# Binding a DUF507 family protein from Aquificota

The site on this DUF507 family protein mixes nonpolar helical surface with charged side chains and exposed loop backbone. A binder must cover the hydrocarbon without leaving buried polar groups unpaired.

Target sequence: MKLKDEHIEQIAKILARRVVREGLIQGKDPLEEKVGKVIFKVIKNDVEKEKAIDEEVHRLLKAHVKDIEAHHISYHKMFQRVKEKLARERGLVL

Starting minibinder: DDDDDDDDDEEEEEVIEALKEALKKRAKGAYKLFIIFTKIVRGIASLTKDEEEKKEYKRLKKIIARNFPKIVAILENELGVKFPKKKDKDQ

All structures and binding effects here are computed, and none has been tested experimentally. Each round applies swaps to the incumbent, the best design so far. Residues belong to the binder unless marked as the target's.

## The edges of the site

Round 1 tests R59→Q + P84→N. R59 touches target L3 and forms a salt bridge with target E50, while P84 rests on target L24, I25 and Q26. Predicted binding is essentially unchanged, and the incumbent stays. N84 hydrogen-bonds to the backbone of target G23 and L24, perhaps offsetting the bridge that Q59 loses.

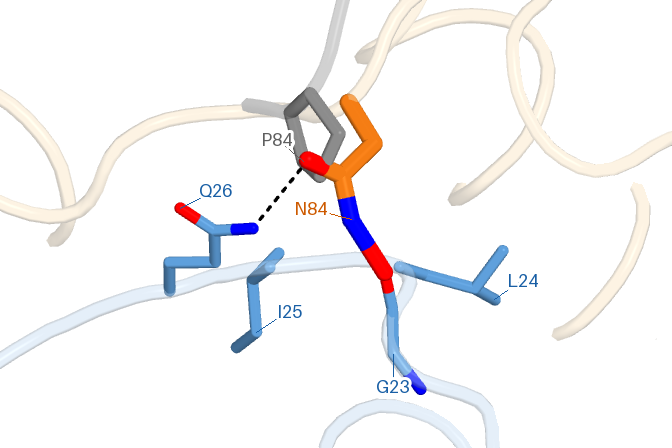
P84→N beside target G23 to Q26, with the old side chain gray, the new one orange and target residues blue. Here and below, any dashes link polar atoms that lie close in one sampled model; only those that persist from model to model count as bonds in the text.

Round 2 makes E56→I + F83→L. E56 touches target L3 and hydrogen-bonds to target H7; F83 contacts target I25. Affinity will probably increase, and this design becomes the incumbent. I56 packs against target M1, L3 and H7, L83 keeps its predecessor's contact, and E53 now hydrogen-bonds to target H7. Hydrocarbon plausibly suits this patch better than a carboxylate, though neither swap is isolated.

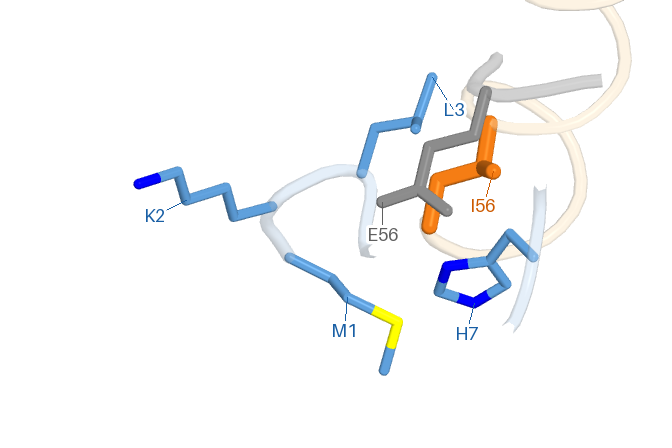
E56→I beside target M1, K2, L3 and H7.

## The helical face and adjoining loop

Round 3 combines V41→S + E53→D + I74→V, at residues contacting target I11, H7 and V38, respectively. With these swaps, predicted affinity falls sharply. S41 and D53 only graze their partners, V74 still meets target V38, and Y57 leaves target I11. Thinner nonpolar coverage is a likely cause.

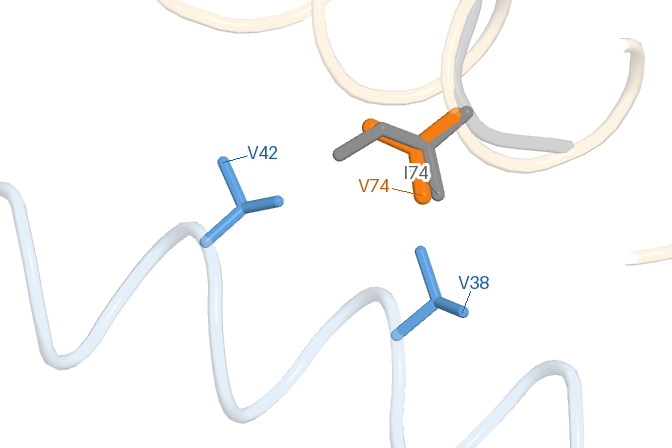
I74→V beside target V38 and V42.

Round 4 brings I36→H + Y57→L + L83→V, where the old residues lie against target L24, I11 and I25, respectively. The set is predicted to hurt binding. H36 and L57 keep those contacts, but V83 makes little contact and E53 loses its hydrogen bond. Looser packing may contribute, with no single swap clearly responsible.

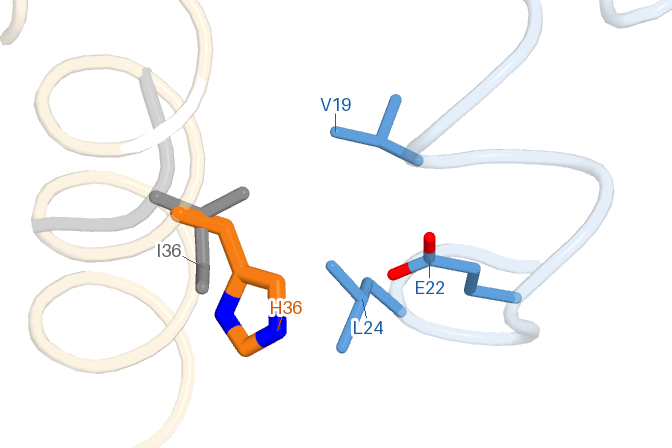
I36→H beside target V19, E22 and L24.

Round 5 tests I36→V + I44→V + L79→F. I36 touches target L24, I44 target I14, and L79 target K34, V35 and V38. Affinity is expected to decrease. V36 shifts to target R18, V44 hardly reaches the target, and F79 trades target V38 for I25 and L31. The ring may displace the neighboring loop, since K82 loses its backbone hydrogen bond to target Q26.

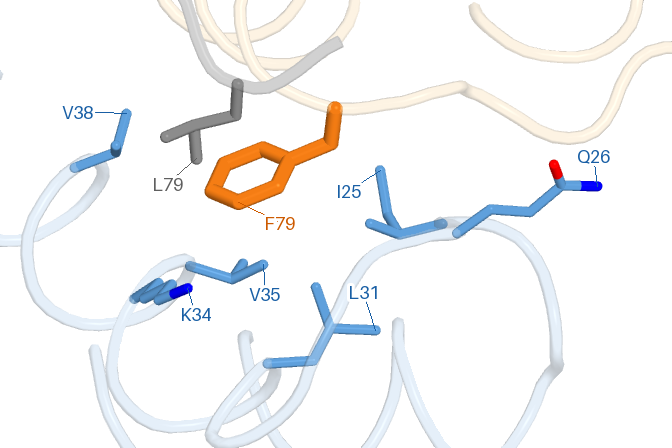
L79→F among target I25, Q26, L31, K34, V35 and V38.

Round 6 makes L33→I + V41→F + P84→N. L33 contacts target V19 and I25, V41 target I11, and P84 target L24. Modelled affinity rises, and all three swaps carry forward in the new incumbent. I33 meets target V19 and L24, F41 spans target I11 and L15, and N84 again bonds to the target backbone. Fuller packing and asparagine's ability to donate hydrogen bonds, which proline lacks, may both help.

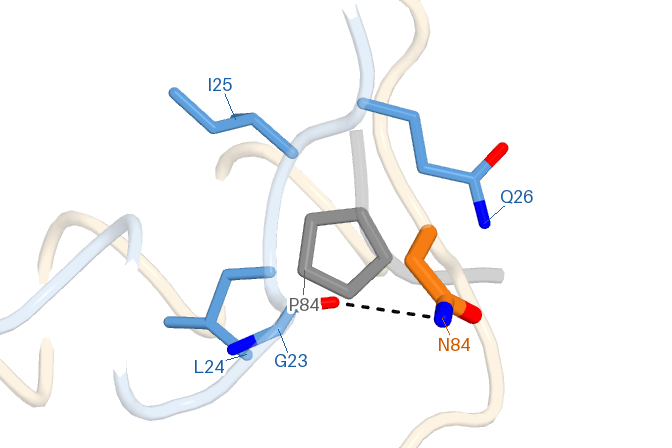
P84→N beside target G23, L24, I25 and Q26.

Round 7 pairs A73→S + V81→I. A73 has no lasting target contact, and V81 touches target I25. Predicted binding stays about the same, so the incumbent stands. I81 additionally reaches target L31, apparently to little benefit, while S73 remains off the interface.

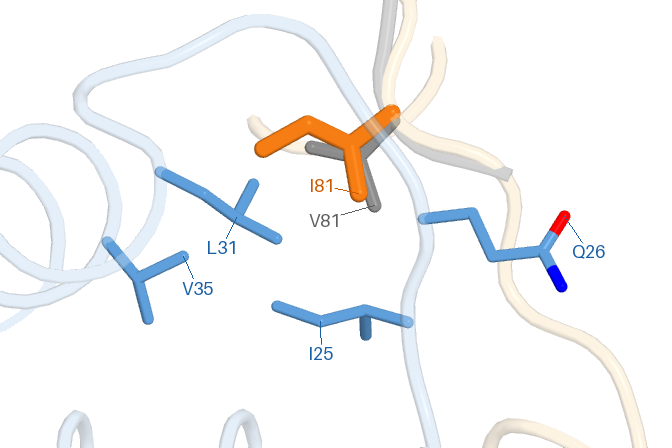
V81→I near target I25, Q26, L31 and V35.

Round 8 introduces I56→R + I63→F + K82→I. I56 covers target M1 and H7, I63 covers target I43 and D46, and K82 pairs its backbone with target Q26. Expected affinity drops steeply, and the variant has no reliably modelled binding position. Charge at 56 or bulk at 63 could be disruptive, but there are no dependable contacts to check.

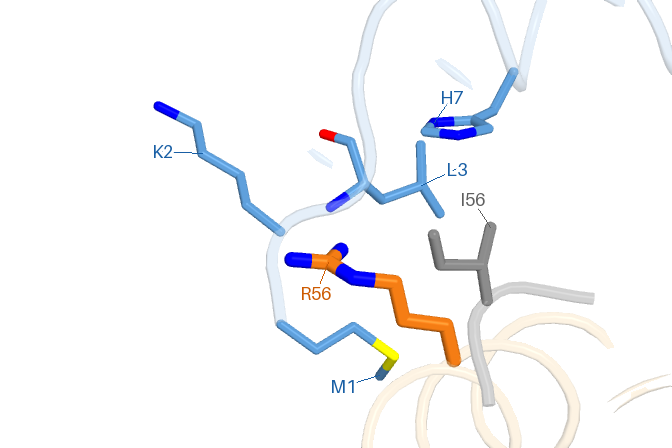
I56→R near target M1, K2, L3 and H7, with the variant laid onto the earlier design's pose.

## The periphery

Round 9 tests I33→V + I36→G + D90→S. I33 touches target V19 and L24, I36 touches target R18 and L24, and D90 has no steady partner. Predicted affinity holds about level, and the swaps are not kept. V33 and G36 merely brush the target, and K39 settles against the like-charged target R18. The contacts do not explain this tolerance.

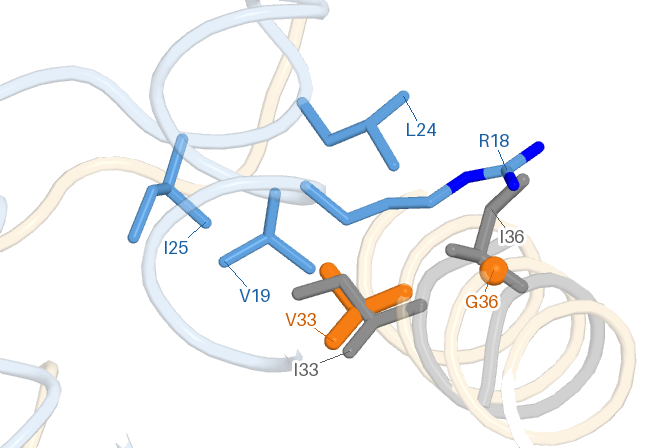
I33→V + I36→G beside target R18, V19, L24 and I25.

Round 10 makes D1→N + E53→D. D1 is off the interface, and E53 by now only skims target H7. The pair is not predicted to change binding appreciably. Neither replacement holds a target contact, so probably little is at stake.

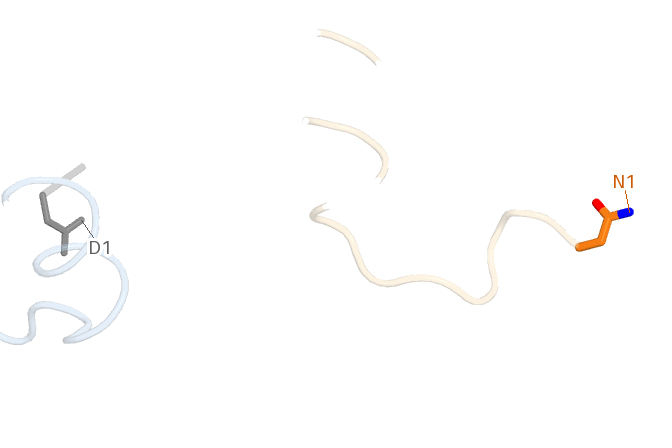
D1→N, with the old binder laid onto the new pose and no target residue close enough to draw.

Round 11 applies D1→S + D8→W + E53→R; of the old residues, only E53 even brushes the target, at H7. Affinity will probably stay put, and the incumbent remains. None of the new side chains engages the target, which may explain why even a charge reversal passes.

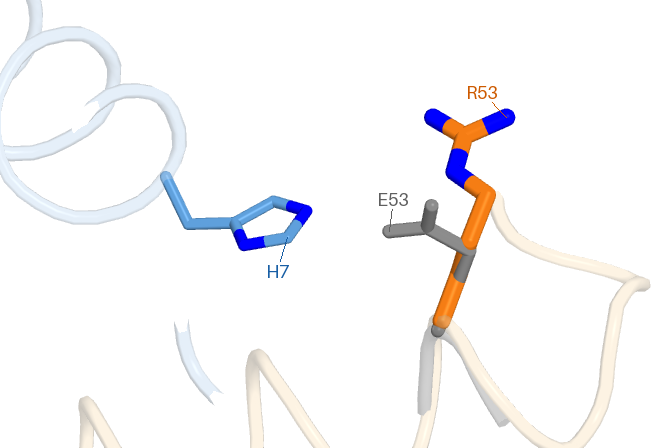
E53→R near target H7.

## The acidic patch and neighboring helices

Round 12 pairs R66→Q + L83→V. R66 forms salt bridges with target D46 and E50, hydrogen-bonds to the backbone of target V93, and lies against target V93 and L94. L83 grazes target L24 and I25. Computed affinity falls sharply. Q66 retains no steady contact, whereas V83 behaves much like leucine, pointing to the lost arginine network as the likelier cause.

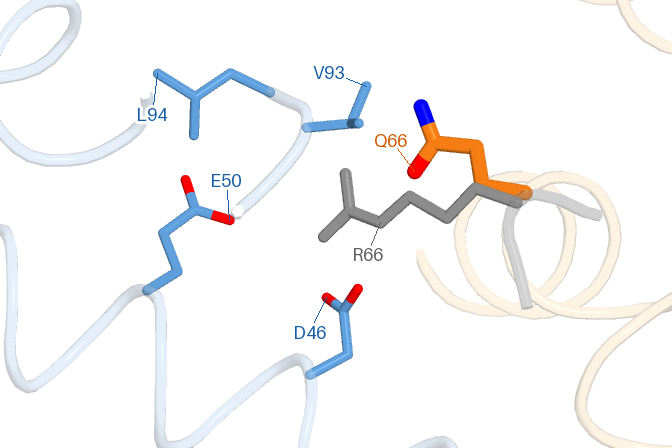
R66→Q near target D46, E50, V93 and L94.

Round 13 tests I63→K + K87→R. I63 sits on target I43 and D46, while K87 has no stable partner. The pair is predicted to weaken binding. K63 moves onto target L3 and V47 and bridges to target D46 and E50, while R66 loses both bridges. The lysine seems to compete for acids already paired, and it leaves target I43.

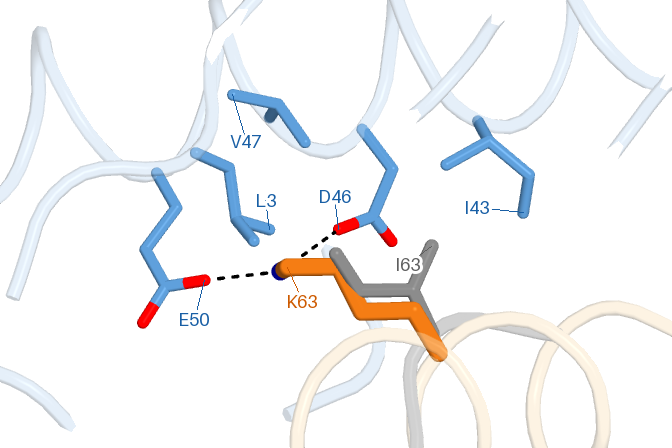
I63→K among target L3, I43, D46, V47 and E50.

Round 14 makes F37→V + I44→H. F37 covers target L15 and V19, and I44 hardly reaches target I11. Affinity is expected to decrease greatly. V37 keeps only target L15, which F41 no longer touches, and H44 meets target I14. Removing the ring probably underfills the hydrophobic center, although the polar histidine may share the cost.

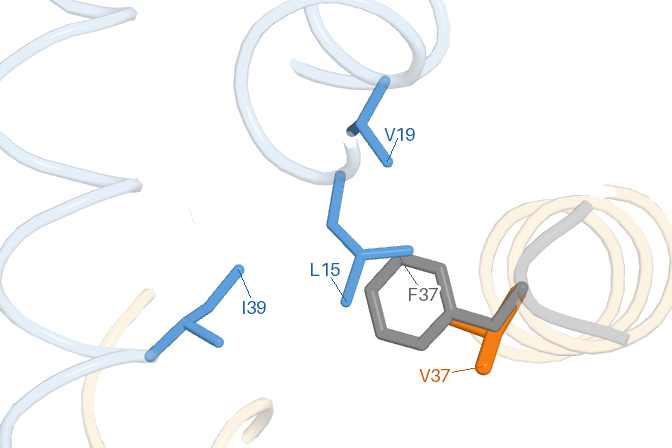
F37→V beside target L15, V19 and I39.

Round 15 combines R59→K + L60→M + I74→S. R59 contacts target L3 and E50, L60 target L3, H7 and I11, and I74 target V38. With these swaps, predicted affinity falls. K59 and M60 preserve those contacts, but S74 scarcely reaches target V38. L79 also leaves that valine, and K82 loses its backbone bond. A small polar residue plausibly loosens this nonpolar end.

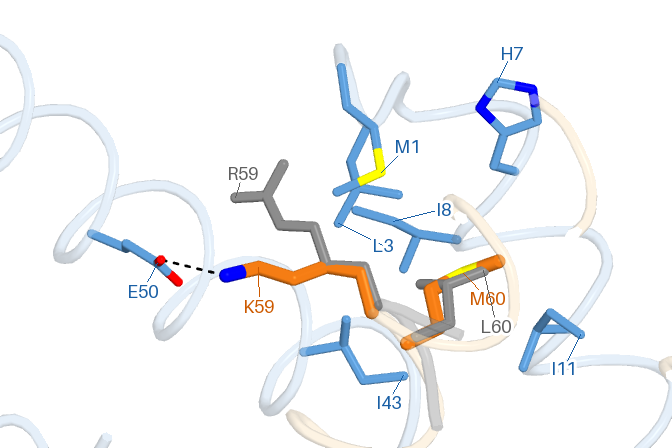
L60→M + R59→K near target M1, L3, H7, I11 and E50.

Round 16 tests I56→M + R66→Y. I56 rests on target M1 and H7, and R66 engages target D46, E50, V93 and L94. The pair is predicted to hurt binding. M56 exchanges target M1 for L3, and Y66 keeps only its packing on target V93. Like glutamine, neutral tyrosine cannot form the salt bridges, which likely accounts for some of the loss.

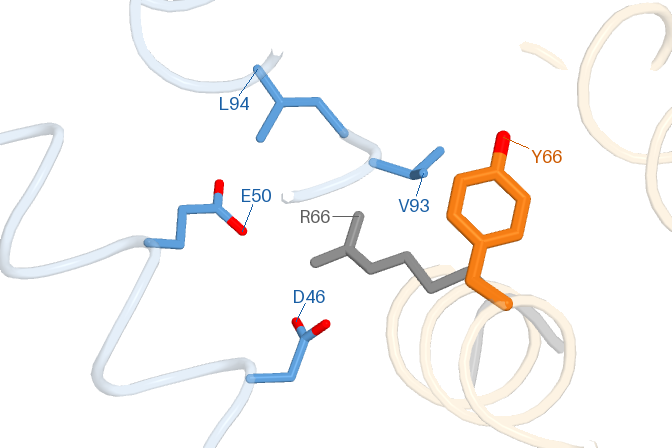
R66→Y near target D46, E50, V93 and L94.

## What the target wants

The best design is the round 6 incumbent, carrying L33→I + V41→F + E56→I + F83→L + P84→N. It has a confidently modelled interface and is predicted to bind better than the start.

Final sequence: DDDDDDDDDEEEEEVIEALKEALKKRAKGAYKIFIIFTKIFRGIASLTKDEEEKKIYKRLKKIIARNFPKIVAILENELGVKLNKKKDKDQ

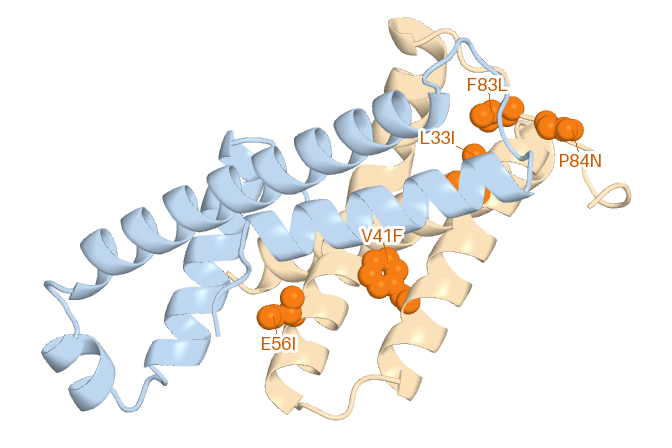
The final complex, with the target pale blue, the binder pale orange and side chains that differ from the start as orange spheres.

Because swaps come in groups, individual preferences are inferences. The predictions favor large nonpolar residues at 37 and 41 over target I11, L15 and V19, and an aliphatic residue at 56 near target M1 and H7. They also favor keeping I63, I74 and L79 along the target helix running from K34 to D46.

The preferred polar anchor is R66, facing target D46 and E50. At the target's G23 to Q26 loop, the best design retains the K82 backbone bond and adds hydrogen bonds from N84. Positions 1, 8, 53, 73 and 90 appear tolerant, as do smaller residues at 33 and 36 in one combination. The predictions argue against neutralizing 66, adding a competing cation at 63, shrinking 37, 41 or 74, or crowding 79 with a ring.